Side-chain replacements in a minibinder against a DUF7282 domain

The starting design was a three-helix minibinder of 82 residues, set with its second helix against a DUF7282 domain-containing protein from Pseudomonadota. All structures and outcomes described here were computed rather than measured.

Target sequence: MKQNLKHTLLIVALTAGSSVYASEGPGLDVSAQKAGNEVTISSVKANASGFVVIHDSNTEGKPVVPSSIGHTMINAGHNSDVKVTLDHTVKVGEKLFVMLHEDTGKKGIYEFGPGSVNVDKPVVDEGHVVVKAFTINGMK

Starting design: SEETLEEMRERLERLWREYERRGGSNERALQALNNLVLAFYSFAAARSAAADEDGDEEDYISRAEYERLRRRLQRAERELEQ

Predicted starting complex, target first:
């Protein structure tokens, strides 16, 4: 029915001339991507150093957790055009998820997974995991 | 009235700290905690992704999954408090 952002974010954008954009919290911007073994995340905002992690979708179209198909480090603050190499070629029609993860284990080493669930966990902001879906809808 | 994902995450982290305070050697408890953490983040990621895509704050299937997760969390709390 209604967009969560339609009645909240649009109004915030109109009144957010006073907002400090960098301090609004973490976020991700991504659009549809081309087939291949790399995706580009247009914008990543993070409150601390961490990882951008690409998760596959399951047969119900939901994120596969804990397994992932690619990740890269990101810095606190704004990160632009973050490129993530994937462990295989993704094809037109696939749905993927980009998710922000902490870097709380060994610095620079992504360790979240079965048997290692208390490190590099998904970032939760205001009750939501920082995640966005995107599709592969073009050929290289 | 309904417990938020943030409140559930905090309970889960408290369970993990309690497990560690008890020496962190109970294999059954560790396995249960691992499975619970993964179940929580699987649910939370799916719900958050759905809300972003559609703007719909409710996911009818996720209500049942939410209740299952809440019951598993409560059970784990009782077992660790023995």
């Amino acid at each position: 029915m209604k967009q969560n952002l339609k009645h909240t974010l649009l109004i915030v954008a109109l009144t957010a001339g006073s907002s400090v954009y960098a301090s609004e919290g973490p976020g991700l911007d991504v659009s549809a991507q081309k087939a291949g073994n790399e995706v580009t995340i247009s914008s990543v905002k993070a409150n601390a150093s961490g990882f951008v992690v690409i998760h596959d979708s399951n047969t119900e179209g939901k994120p596969v957790v804990p397994s992932s198909i690619g990740h890269t480090m990101i810095n606190a603050g704004h990160n632009s055009d973050v490129k993530v190499t994937l462990d295989h070629t993704v094809k037109v029609g696939e749905k993927l998820f980009v998710m922000l993860h902490e870097d709380t284990g060994k610095k620079g080493i992504y360790e979240f997974g079965p048997g290692s669930v208390n490190v590099d966990k998904p970032v939760v902001d205001e009750g939501h995991v920082v995640v966005k879906a995107f599709t592969i809808n073009g050929m290289k | 009235s309904e417990e938020t994902l943030e409140e559930m995450r905090e309970r889960l982290e408290r369970l993990w700290r309690e497990y560690e305070r008890r020496g962190g050697s109970n294999e059954r408890a560790l396995q249960a905690l691992n499975n619970l953490v993964l179940a929580f983040y699987s649910f939370a990621a799916a719900r958050s992704a759905a809300a972003d895509e559609d703007g719909d704050e409710e996911d009818y299937i996720s209500r049942a999954e939410y209740e299952r997760l809440r019951r598993r969390l409560q059970r784990a709390e009782r077992e660790l408090e023995q």

The binder's second helix ran from target Val117, past the loops bearing Pro63, Pro122 and Val129, to the strands carrying Phe97 and Lys132. Its first helix added packing through Arg9 and Trp16. Binder Glu13, Asp52, Glu53 and Glu65 formed salt bridges with target Lys121, Lys132, Lys95 and Lys62, respectively. Each mutant was made from the best design so far, and its replacements were kept only if predicted binding improved.

Mutant 1. The replacements were Ser42 to Gly, Ala51 to Gly, Gly55 to Glu and Glu57 to Met. Only Ser42 had reached the target, grazing Val65. The modeled complex suggested that the set loosened binding. Gly42 still grazed that valine and the others stayed clear, so the contacts offered no explanation.

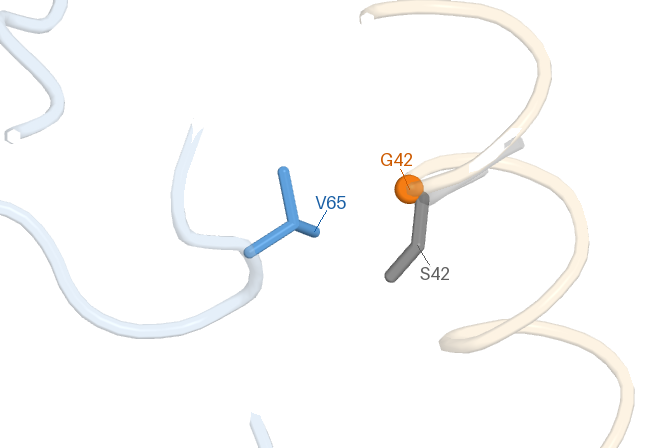
Ser42 to Gly beside target Val65, with the old side chain gray, the new one orange and target residues blue. These views use one predicted model apiece and draw its polar contacts as dashes; only those that persist from model to model count as bonds in the text.

Mutant 2. Ser42 went to Asp, and Ala49, which rested on target Phe97, went to Leu. Predicted binding fell sharply. Leu49 reached target Pro63, Phe97, Val131 and Lys132, while Asp42 brushed Lys62. The binder shifted, and its Ala45, Ala46 and Ser48 lost packing contacts. Leucine may have been too bulky, or aspartate ill suited to the nonpolar surface at target Val65.

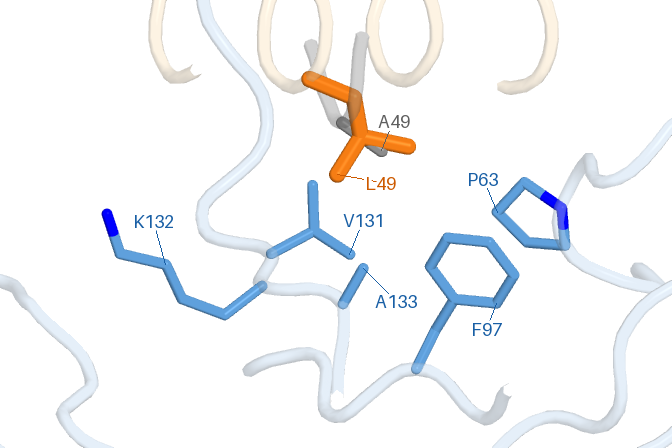
Ala49 to Leu among target Pro63, Phe97, Val131 and Lys132.

Mutant 3. This combined Glu13 to Lys, Glu20 to His, Val37 to Ile and Tyr41 to Val. On the target, Glu13 had paired with Lys121, Glu20 had brushed Asn118, Val37 had touched Val117, and Tyr41 had lain against Lys121 and Pro122. The mutant was predicted to grip far worse. The pose moved, Lys13 and His20 made no lasting contact, Ile37 added target Asn118, and Val41 met target Val65 and Pro122. Losing both the salt bridge and the aromatic ring at target Lys121 was a plausible cause.

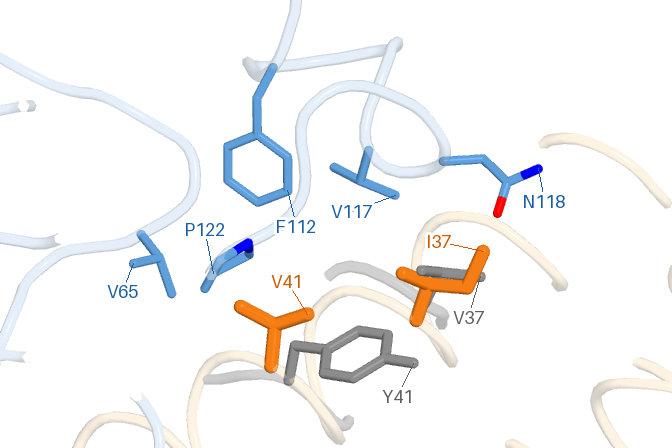
Tyr41 to Val and Val37 to Ile, superimposed near target Val65, Val117, Asn118 and Pro122.

Mutant 4. Glu13 to Lys was paired with Ser48 to Ala. Glu13 had bridged to target Lys121, while Ser48 had packed against target His128 and Val129 and hydrogen-bonded to the latter's backbone. In silico, affinity declined steeply, and no reliable placement emerged. Charge repulsion, loss of the serine hydroxyl, or both could have been responsible.

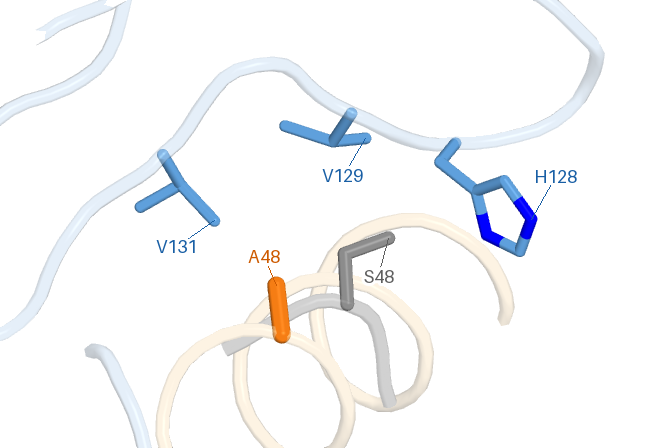
Ser48 to Ala beside target His128, Val129 and Val131.

Mutant 5. Glu57 went to Ser and Ile61 to Val, both in a binder loop with no stable hold on the target. The prediction placed this mutant about level with the best design so far. Neither new residue engaged the target, which probably explained the tolerance.

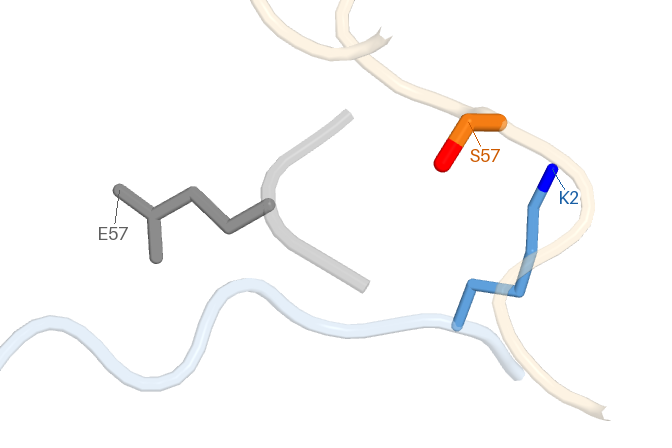
Glu57 to Ser, superimposed, with target Lys2.

Mutant 6. The replacements were Glu13 to Asp, Asn34 to Gln, Ser42 to Ala and Asp52 to Gly, at positions touching target Lys121, Val117, Val65 and Lys132, respectively. The modeled complex suggested little change in binding. Gln34 and Ala42 kept the old contacts, Asp13 only grazed its lysine, and Gly52 lost its partner. The salt bridge to target Lys132 therefore seemed dispensable.

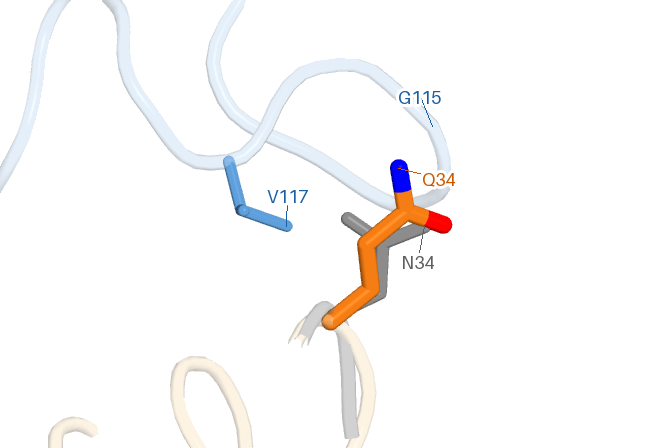
Asn34 to Gln beside target Gly115 and Val117.

Mutant 7. Glu6 went to Tyr, Glu13 to Gln, Asn34 to Met and Ala45 to Val. Glu6 had skimmed target Val124 and Gly127, and the others had met target Lys121, Val117 and Pro63, respectively. Expected binding dropped greatly, and the binder's position became uncertain. A branched side chain may have crowded the proline, although the acid at position 13 was also gone.

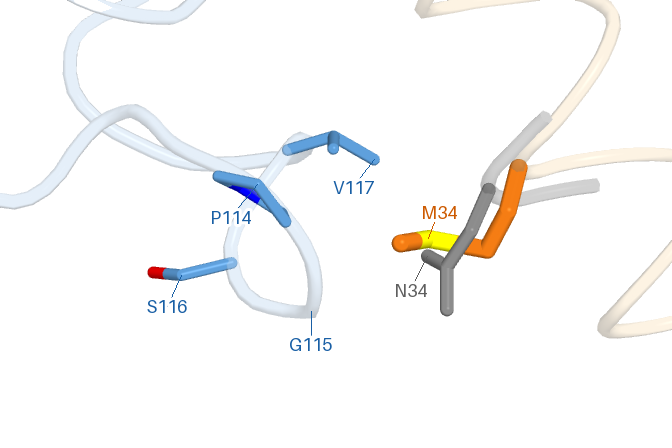
Asn34 to Met, laid onto the earlier pose near target Gly115 and Val117.

Mutant 8. Asn34, lying against target Val117, went to Met, and Glu57, clear of the target, went to Pro. This binder was predicted to grip less well. Met34 kept the valine and added target Gly115, while Pro57 stayed away. The contacts did not account for the loss, which could have come from either replacement.

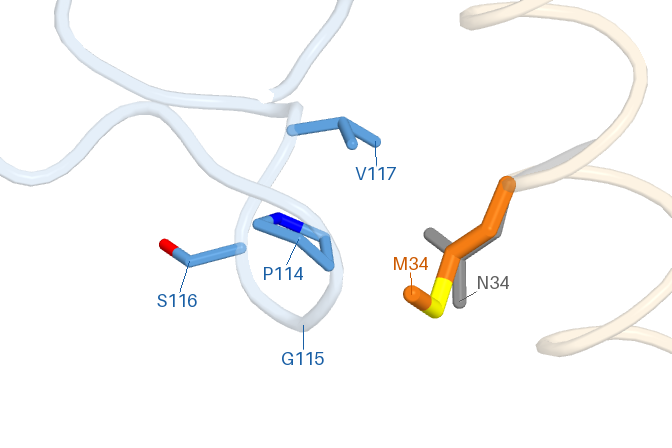
Asn34 to Met along the target loop from Pro114 to Val117.

Mutant 9. This combined Glu6 to His, Leu38 to Met, Asp52 to Tyr and Glu65 to Tyr. Glu6 had skimmed the target, Leu38 had packed against target Pro66, Phe112 and Val117, and Asp52 and Glu65 had each held a target lysine. Computed affinity declined. Met38 retained only the proline, and the other three made no persistent contact. Giving up two salt bridges together may have been the cost.

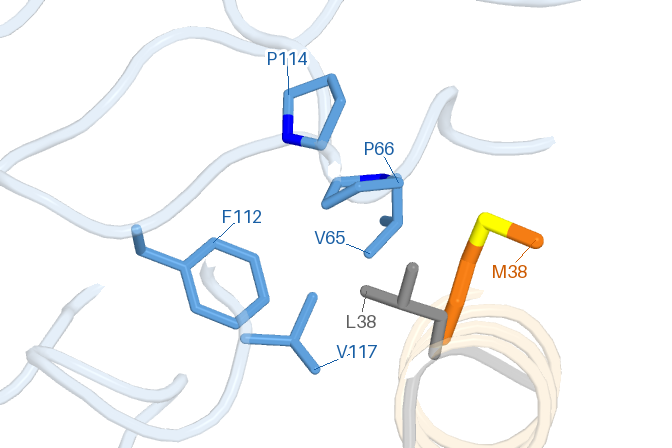
Leu38 to Met near target Pro66, Phe112 and Val117.

Mutant 10. Ala44, just reaching target Val129, went to His, and Ala45, seated on target Pro63, went to Asp. The prediction put the pair far below the best design so far, with no dependable pose. Larger polar groups probably fitted badly against this close, nonpolar surface, where a carboxylate would have had to shed water.

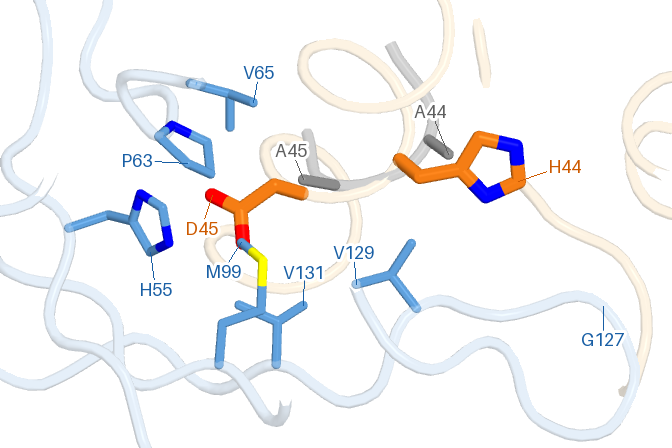
Ala45 to Asp and Ala44 to His, laid onto the earlier pose near target Pro63, Val65 and Val129.

Mutant 11. Glu13, Ala45 and Glu65 each went to Tyr, and Ser48 to Trp. The glutamates had paired with target Lys121 and Lys62, Ala45 had touched target Pro63, and Ser48 had bonded to target Val129. Modeling suggested much looser binding and gave no trustworthy complex. The rings at positions 45 and 48 probably lacked room, and both charge pairings were removed as well.

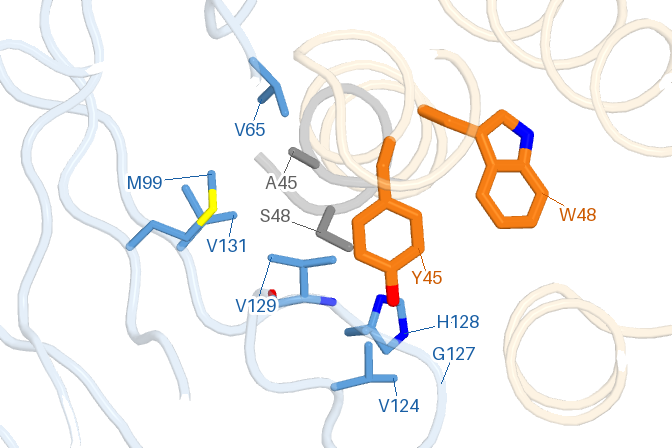
Ala45 to Tyr and Ser48 to Trp, laid onto the earlier pose near target Val65, Met99, His128 and Val129.

Mutant 12. The replacements were Leu38 to Ala, Tyr41 to Phe, Ala45 to Glu and Asp56 to Leu. The first three had packed around target Pro66, Pro122 and Pro63, respectively, while Asp56 had lain free. Predicted binding went far down, again without a settled pose. Enlarging Ala45 was the recurring suspect, though it had never been tested alone.

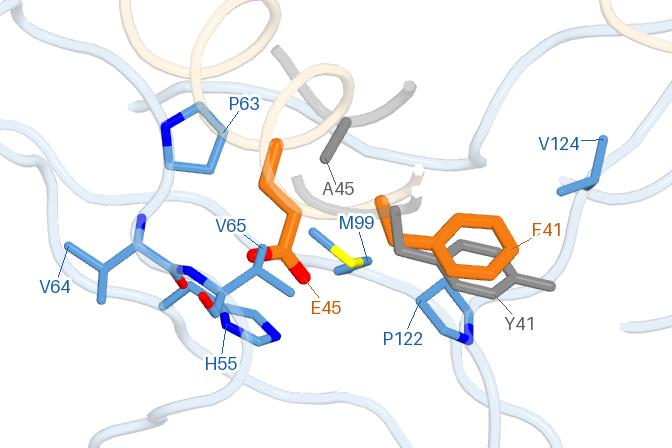
Tyr41 to Phe and Ala45 to Glu, laid onto the earlier pose near target Pro63, Val65 and Pro122.

Mutant 13. Leu38 went to Ala and Ser42 to Gly. The leucine had touched target Pro66, Phe112 and Val117, and the serine had grazed target Val65. The binder was predicted to grip better, and it became the best design so far. Ala38 kept only Pro66, and Gly42 brushed target Pro63 and Val65, but binder Asn34 gained target Gly115 and Ala45 gained Val129. Shrinking both side chains may have let the helix settle closer. Each replacement had appeared in a poorer mutant, so its company evidently mattered.

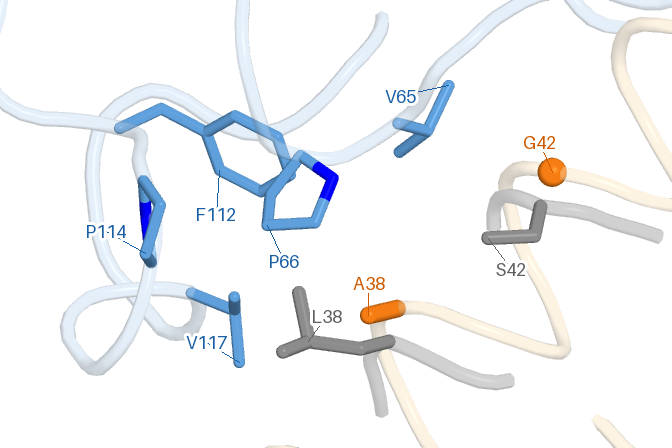
Leu38 to Ala and Ser42 to Gly near target Val65, Pro66, Phe112 and Val117.

Mutant 14. This combined Glu2 to Ala, Val37 to Thr, Ala49 to Val and Asp52 to Ser. Glu2 had been free, and the others had met target Val117, Phe97 and Lys132, respectively. In silico, affinity improved, and all four were carried forward. Thr37 kept its contact, Ala2 made none, and Val49 spanned target Phe97 and Val131. Ser52 only brushed its lysine, and binder Glu53 lost its bridge to target Lys95. Valine may have filled a hydrophobic space too small for leucine, although its contribution was not isolated.

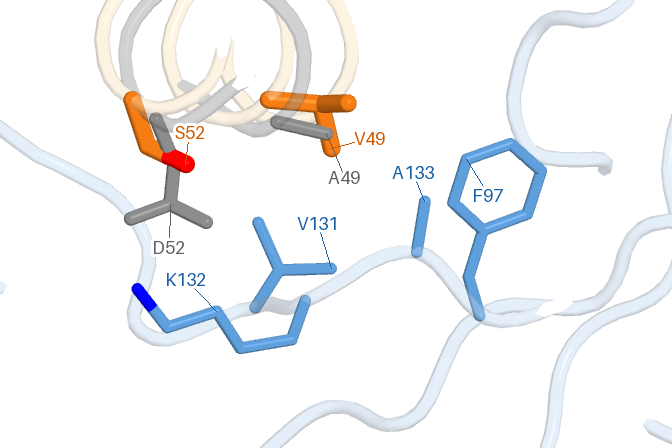
Ala49 to Val and Asp52 to Ser beside target Phe97, Val131 and Lys132.

Mutant 15. Glu13 went to Asp, Asn34 to Glu, Gly42 to Ala and Glu65 to Ala. The glutamates had bridged to target Lys121 and Lys62, Asn34 had touched target Gly115 and Val117, and Gly42 had grazed target Val65. The mutant was computed to be roughly level with the best design so far. Asp13 kept the bridge, Glu34 kept both contacts, and Ala42 packed against the valine. Ala65 let go of target Lys62, suggesting that this pairing was optional.

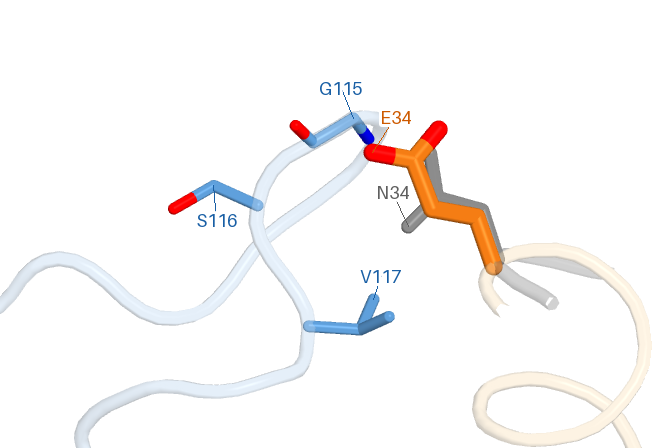
Asn34 to Glu beside target Gly115, Ser116 and Val117.

Mutant 16. The replacements were Arg9 to Phe, Ala44 to Val, Ser48 to His and Glu53 to Gln. Ser48 had hydrogen-bonded to target Val129, while the others had lightly touched target Val124, Val129, and Lys95 and Ala133, respectively. The modeled complex suggested far weaker binding. Phe9 packed against target Val124, Val44 against His128 and Val129, and His48 against His128 and Val131, while Gln53 made no contact. The backbone hydrogen bond vanished and binder Ala45 left target Pro63, as though the added bulk had lifted the helix.

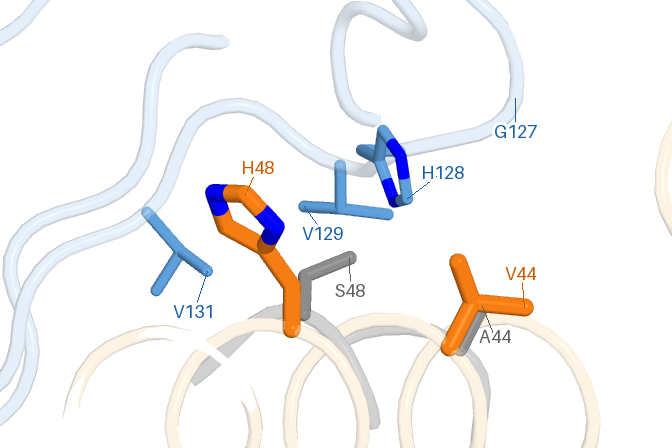
Ser48 to His and Ala44 to Val near target His128, Val129 and Val131.

Mutant 17. Glu6 and Ala44, which grazed target Val124 and Val129 respectively, both went to Asp. Predicted binding stayed about the same. Asp6 brushed target Gly127, Asp44 packed against Val129, and binder Arg47 gained hydrogen bonds to target Gly127 and His128. Binder Ser48 shifted its packing from target Val129 to His128. The new interactions may merely have offset the cost of placing a charge beside valine.

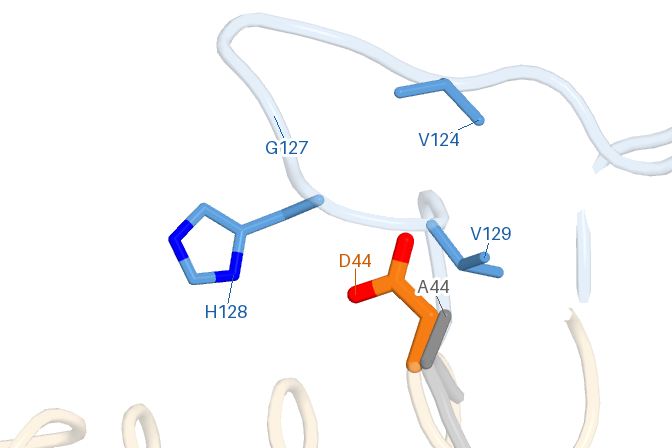
Ala44 to Asp near target Val124, Gly127, His128 and Val129.

The best design overall was mutant 14, which had a confidently modeled interface and was predicted to bind better than the start. It carried Glu2 to Ala, Val37 to Thr, Leu38 to Ala, Ser42 to Gly, Ala49 to Val and Asp52 to Ser.

Final design: SAETLEEMRERLERLWREYERRGGSNERALQALNNLTAAFYGFAAARSVAASEDGDEEDYISRAEYERLRRRLQRAERELEQ

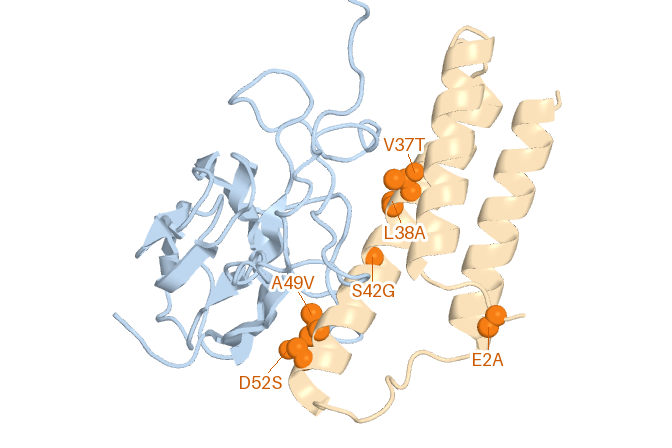
The final complex, with the target pale blue, the binder pale orange and the replaced side chains as orange spheres.

Although replacements were always tested in groups, the predictions favored a closely fitting second helix with small side chains: Ala38 at target Pro66, Gly or Ala at position 42 by target Val65, and Ala45 on target Pro63. They favored a modest hydrophobe, Val49, against target Phe97 and Val131, and the hydroxyl of Ser48 at the backbone of target Val129. Target Lys121 was best met by an acid at position 13, with Tyr41 lying against it and Pro122. Polar residues at positions 34 and 37 were accepted beside target Val117, and the bridges to target Lys62, Lys95 and Lys132 appeared less important. The changes to avoid, each seen only in mutants with much weaker predicted binding, were enlarging Ala45, replacing Ser48 or Tyr41, removing the negative charge at position 13, and combining Asp42 with Leu49.